Replacements in a minibinder against a bacterial peptidase M15C domain

A proline sits where a small, alanine-rich loop runs into a helix on the target, a bacterial peptidase M15C domain-containing protein. The binder is a 94-residue miniprotein. All structures and binding effects described here are computed, and none is measured.

Target sequence: MNAWTAMRCGKFTGKSHWMKKQWTTYGGASMINEEVIIDSAMSFAEAIDGSAAPLTVIDSLSLVDVLYYSFDGQRHQGQILVEAALEDDVYEIFLLIEKLKFPVGKVIPITTYRWEDGDSMADNNSSGFNFRVIEGTNKLSLHSFGRAVDINPVQNPVIYPNGPIAPAGAVYRPQNKGTFTAGDPIVQEFIRRGWHWGGNFEQPKDYHHFEKT

Starting binder: MSDDDYENSYLVVEVKILERKGKQVAYLYPILFNKEDPDDWDLLKVVKLEADSLEEVKKLVKKELEKIFKEYGGFKLTSIEEINENITYYYLER

The first step makes E14→Q and Y89→Q in the starting binder, which has no reliable pose and so no contacts to assign. For this variant, the predicted binding affinity declines. It also lacks a reliable pose, so contacts cannot explain the drop. The start remains the running best.

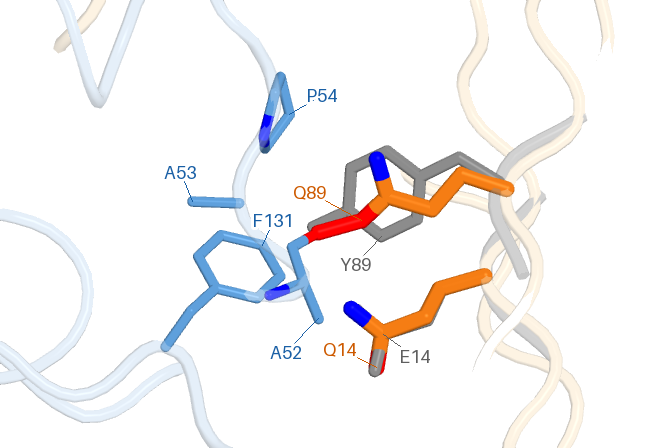
Binder E14→Q and Y89→Q with target A52, A53, P54 and F131; old side chains are gray, new ones orange and target residues blue. These views use one predicted model apiece and draw its polar contacts as dashes; the text goes by what most predictions agree on, which may be fewer bonds.

Next come P38→D in a loop and Y89→R in a strand, again with no known contacts beforehand. The computed classification is strongly affinity-enhancing, and both replacements enter the running best. A pose now emerges in which R89 hydrogen-bonds to target T56, while D38 has no steady partner. Arginine's long reach to the threonine may help, though the two replacements are not separated.

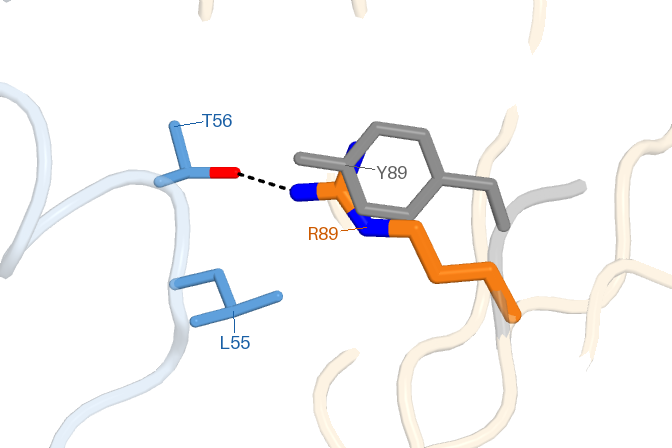
Binder Y89→R with target L55 and T56.

The following step combines D39→S, L43→R, K48→V and R89→Y. Binder L43 lies against target F131 and F145, R89 bonds to T56, and D39 and K48 make no lasting contact. According to the prediction, the set makes the binder much worse at holding the target. No dependable pose remains. A charge pressed against the phenylalanines is a plausible cost, as is undoing the arginine at 89.

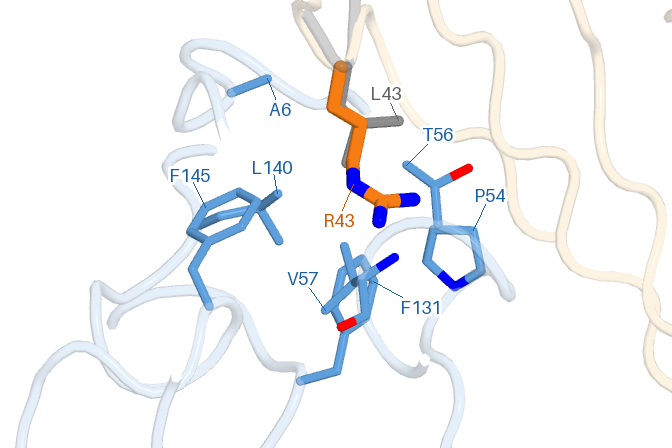
Binder L43→R with target P54, F131, L140 and F145.

L18→Y is paired with Y29→A. Binder L18 grazes target G50, S51 and A52, while Y29 hydrogen-bonds to the A52 backbone and rests on A53, P54 and F131. Predicted affinity falls sharply, and the model cannot place the binder with confidence. Losing the ring at 29 or crowding the target loop from 18 could be responsible.

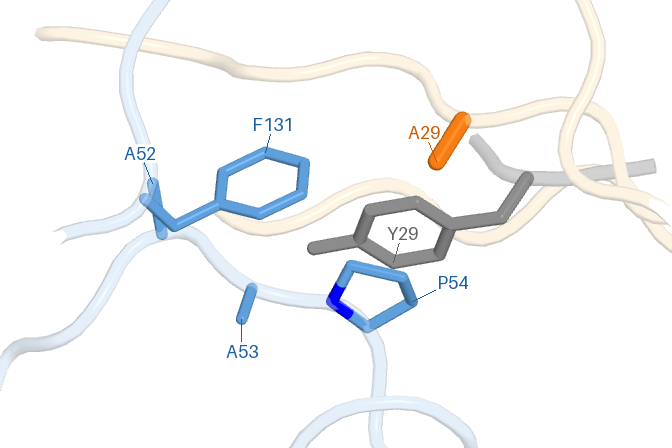
Binder Y29→A with target A52, A53, P54 and F131.

R20→Q and K21→W replace two basic residues. Binder R20 hydrogen-bonds to the backbone of target G50, and K21 forms a salt bridge with target E116. The prediction classes the pair as affinity-enhancing, and it joins the running best. In a shifted pose, W21 lies against target R114 and E116 and hydrogen-bonds to the latter. Q20 only brushes G50 and A52, and binder L18 settles on G50. An indole offers both a broad face and a hydrogen-bond donor, which may suit these long charged side chains, but its share of the gain is unknown.

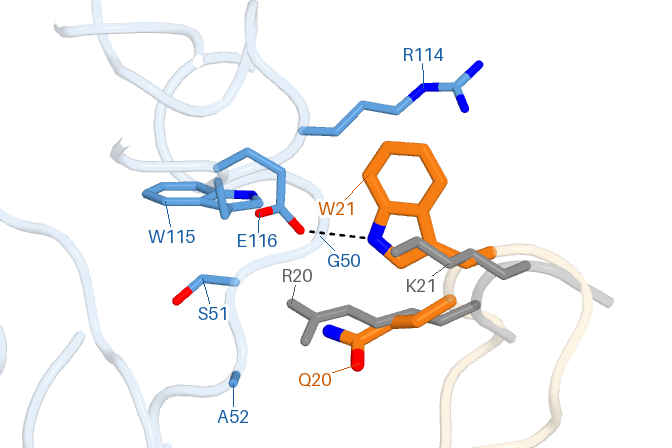
Binder R20→Q and K21→W with target G50, A52, R114 and E116.

The next variant carries E14→A, L18→Y, F33→Y and R89→A. Binder E14 rests on target P54 and L55 and hydrogen-bonds to the L55 backbone. L18 touches G50, and F33 and R89 both meet T56. The binder is predicted to hold the target far less well, and its pose becomes uncertain. The alanines remove polar groups that engaged the start of the target helix, although L18→Y, now in a second losing variant, is also suspect.

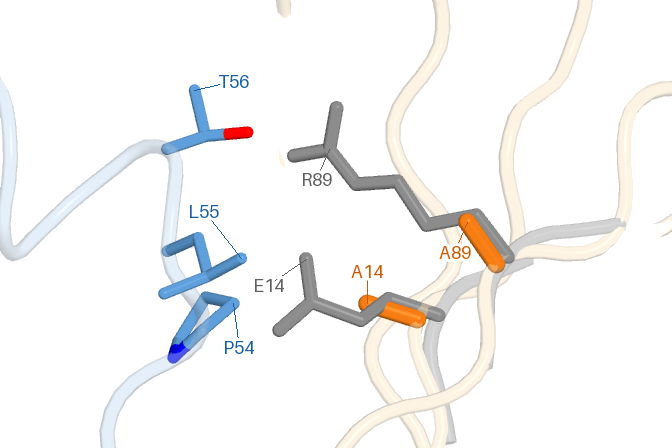
Binder E14→A and R89→A with target P54, L55 and T56.

E14→S and Y29→L alter the binder residues that meet target P54 alongside L55, and alongside A52, A53 and F131, respectively. Modelled affinity declines steeply, with no trustworthy pose. Serine is probably too short to reach the L55 backbone, and leucine cannot make tyrosine's hydrogen bond.

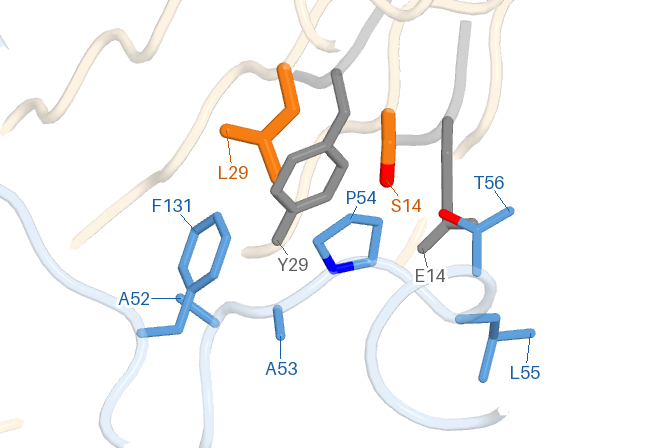
Binder Y29→L and E14→S with target A52, P54, L55 and F131.

Another step makes W21→E, W41→Q, L43→M and K45→Q. Binder W21 contacts target R114 and E116, W41 covers T56, V57 and F145, L43 meets F131 and F145, and K45 has no steady partner. The set is computed to be strongly affinity-reducing. The pose moves, leaving E21 near target E116 and binder E50 near target E135. Q41 merely skims T56, Q45 skims N138, and M43 turns to P54. Binder Y29, I31 and F33 also lose packing. Charge repulsion and an uncovered hydrophobic patch are both likely costs.

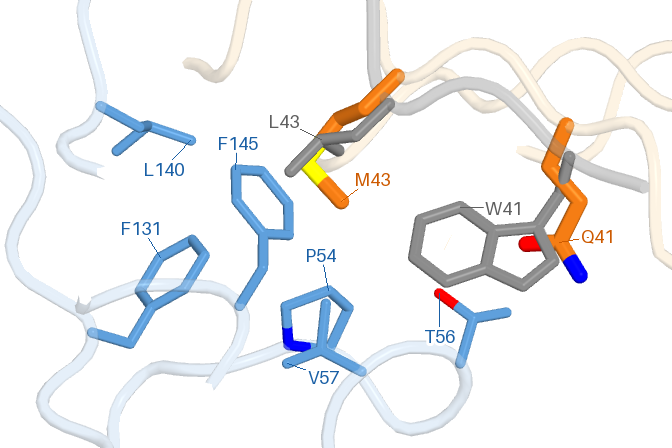
Binder L43→M and W41→Q with target T56, V57, F131 and F145.

W21→K and Y29→V replace the ring on target R114 and E116 and the ring on target A52, A53, P54 and F131. According to the prediction, they leave the binder much worse at holding the target. K21 regains its salt bridge, while V29 keeps only P54. As the pose shifts, binder K16, I31 and L43 pick up contacts, but V46 leaves target F131. Reduced cover over F131 may contribute.

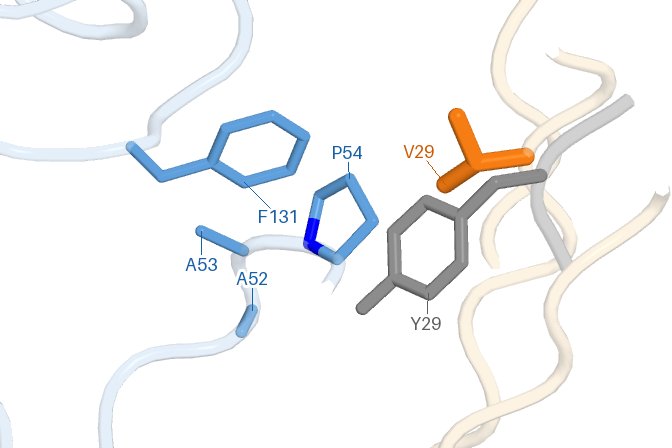
Binder Y29→V with target A52, A53, P54 and F131.

W41→P and V46→F change the binder residues lying on target T56, V57 and F145 and on target F131, respectively. Predicted affinity drops heavily. P41 holds no steady contact, while F46 still meets F131. In the altered pose, binder L43 reaches target L140, but W21 loses E116 and R89 loses T56. Proline lacks the indole's surface and suits a strand poorly, which could account for much of the decline.

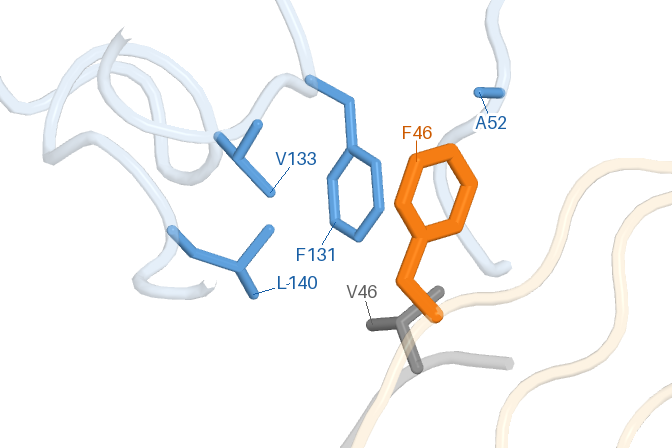
Binder V46→F with target A52, F131, V133 and L140.

In E14→F and Y27→R, the binder gives up the glutamate on target P54 and L55 and a tyrosine resting on target A52. The computed classification is strongly affinity-reducing, and no clear pose survives. Phenylalanine cannot hydrogen-bond to the L55 backbone, and arginine may be a poor partner for a small nonpolar side chain.

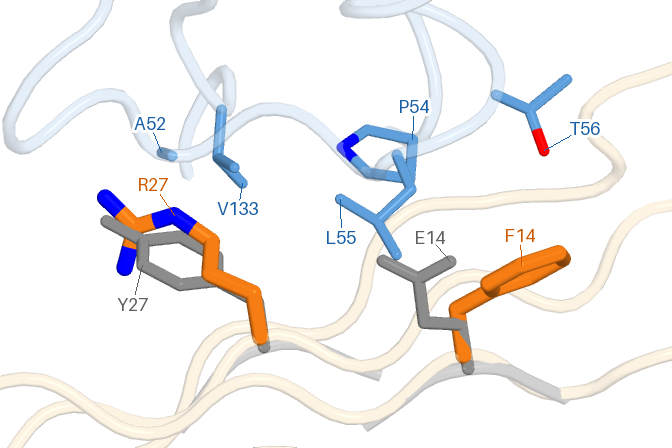
Binder E14→F and Y27→R with target A52, P54 and L55.

Y29→S, F33→K, L43→A and R89→E follow. Binder Y29 spans target A52 to P54 and F131, F33 and R89 contact T56, and L43 meets both target phenylalanines. The prediction finds the binder about as good at holding the target as before, so the running best stands. The pose adjusts: S29 touches P54, A43 keeps F145, and E89 only brushes L55. K33 now hydrogen-bonds to target T56, perhaps standing in for R89. Binder K16 gains A52 and I31 gains T56, while L18 leaves G50. Y29 thus appears dispensable, so losing its ring cannot alone explain the earlier declines.

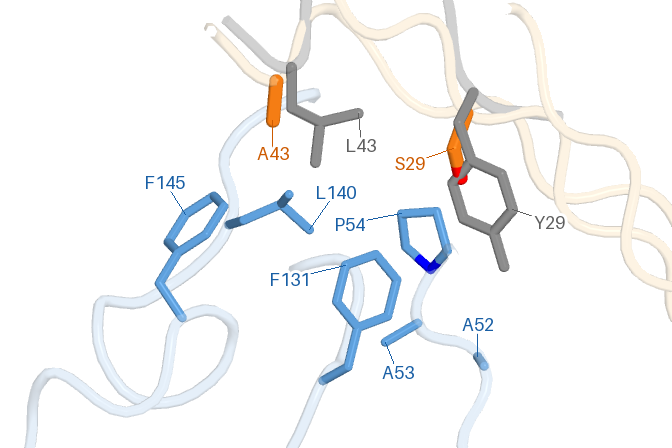
Binder Y29→S and L43→A with target P54, F131 and F145.

L43→S and I83→Y act on the binder leucine against target F131 and F145 and the isoleucine against target L55. Modelled affinity declines greatly. S43 keeps F145 and Y83 keeps L55, but the pose shifts. Binder V46 loses F131 and L18 loses G50, while K16 gains A52. Since alanine was tolerated at 43 in another combination, serine's polarity or the bulk at 83 seems a likelier cause than lost size at 43.

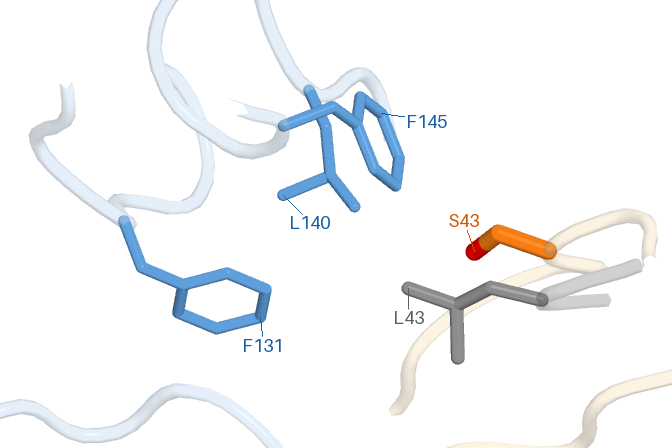
Binder L43→S with target F131, L140 and F145.

The next step makes Y6→K, Y29→S, K45→L and E82→K. Of these binder residues, only Y29 has steady contacts, with target A52, A53, P54 and F131. The variant is predicted to be affinity-enhancing and becomes the running best. S29 touches P54, L45 lightly meets target A3, W4 and T5, and neither new lysine finds a partner. The pose shifts, bringing binder K16 onto A52 and taking L18 off G50. Leucine may help the binder lie along the target's N-terminal strand, but no replacement is isolated, and the contacts explain the gain only weakly.

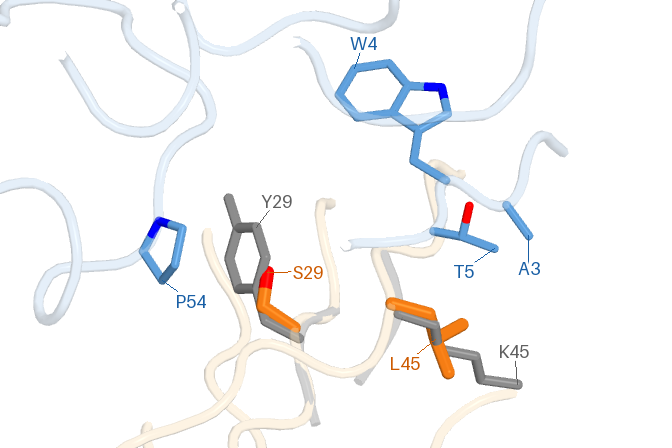
Binder Y29→S and K45→L with target A3, W4, T5 and P54.

Q20→E and W21→K replace a binder glutamine that grazes target G50 and the tryptophan on target R114 and E116. For this variant, predicted affinity holds roughly steady, and neither is kept. E20 brushes A52, binder L18 settles on A52, and K21 forms a salt bridge with E116. Charge pairing seems a fair substitute for the indole here, which points to valine at 29 as the likelier problem in the earlier W21→K variant.

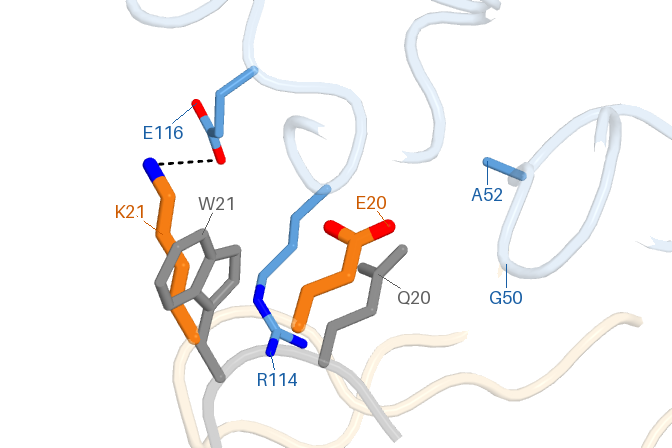
Binder W21→K and Q20→E with target G50, A52, R114 and E116.

The overall best carries Y6→K, R20→Q, K21→W, Y29→S, P38→D, K45→L, E82→K and Y89→R. It has a confident modelled interface and is predicted to bind far better than the start.

Final binder: MSDDDKENSYLVVEVKILEQWGKQVAYLSPILFNKEDDDDWDLLLVVKLEADSLEEVKKLVKKELEKIFKEYGGFKLTSIEKINENITRYYLER

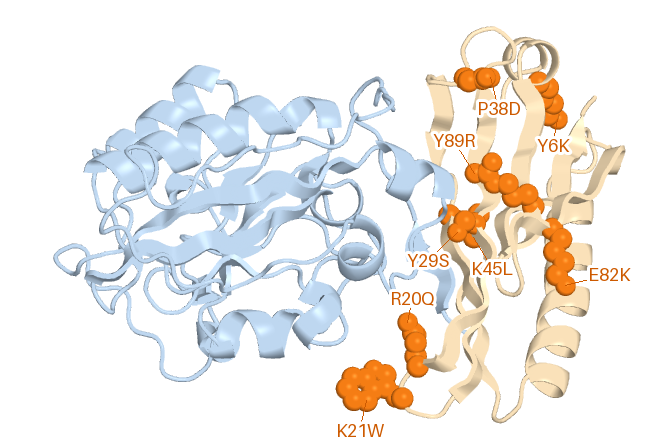
The final complex, with the target pale blue, the binder pale orange and side chains that differ from the start as orange spheres.

The predictions favor hydrophobic cover for this target, with binder W41 over T56, V57 and F145, L43 over A6, F131 and F145, and V46 against W4 and F131. Binder I31 rests on target P54, I83 and I87 on L55, and Y27 on W4 and A52. Polar contacts surround this core. Binder E14 bonds to the target's L55 backbone, K16 to the S51 and A53 backbone, and D37 pairs with target K11. The backbones of binder V46 and K48 pair with target W4 and N2.

The favored designs also give target T56 a hydrogen-bond partner, from R89 or possibly K33, and face target E116 with tryptophan or lysine at 21. Position 29 accepts tyrosine or serine, whereas alanine, valine and leucine appear only in losing variants. The predictions argue against an acid at 21, a polar or charged residue at 43, and replacing E14 or W41. Each of these warnings rests on replacements made in combination.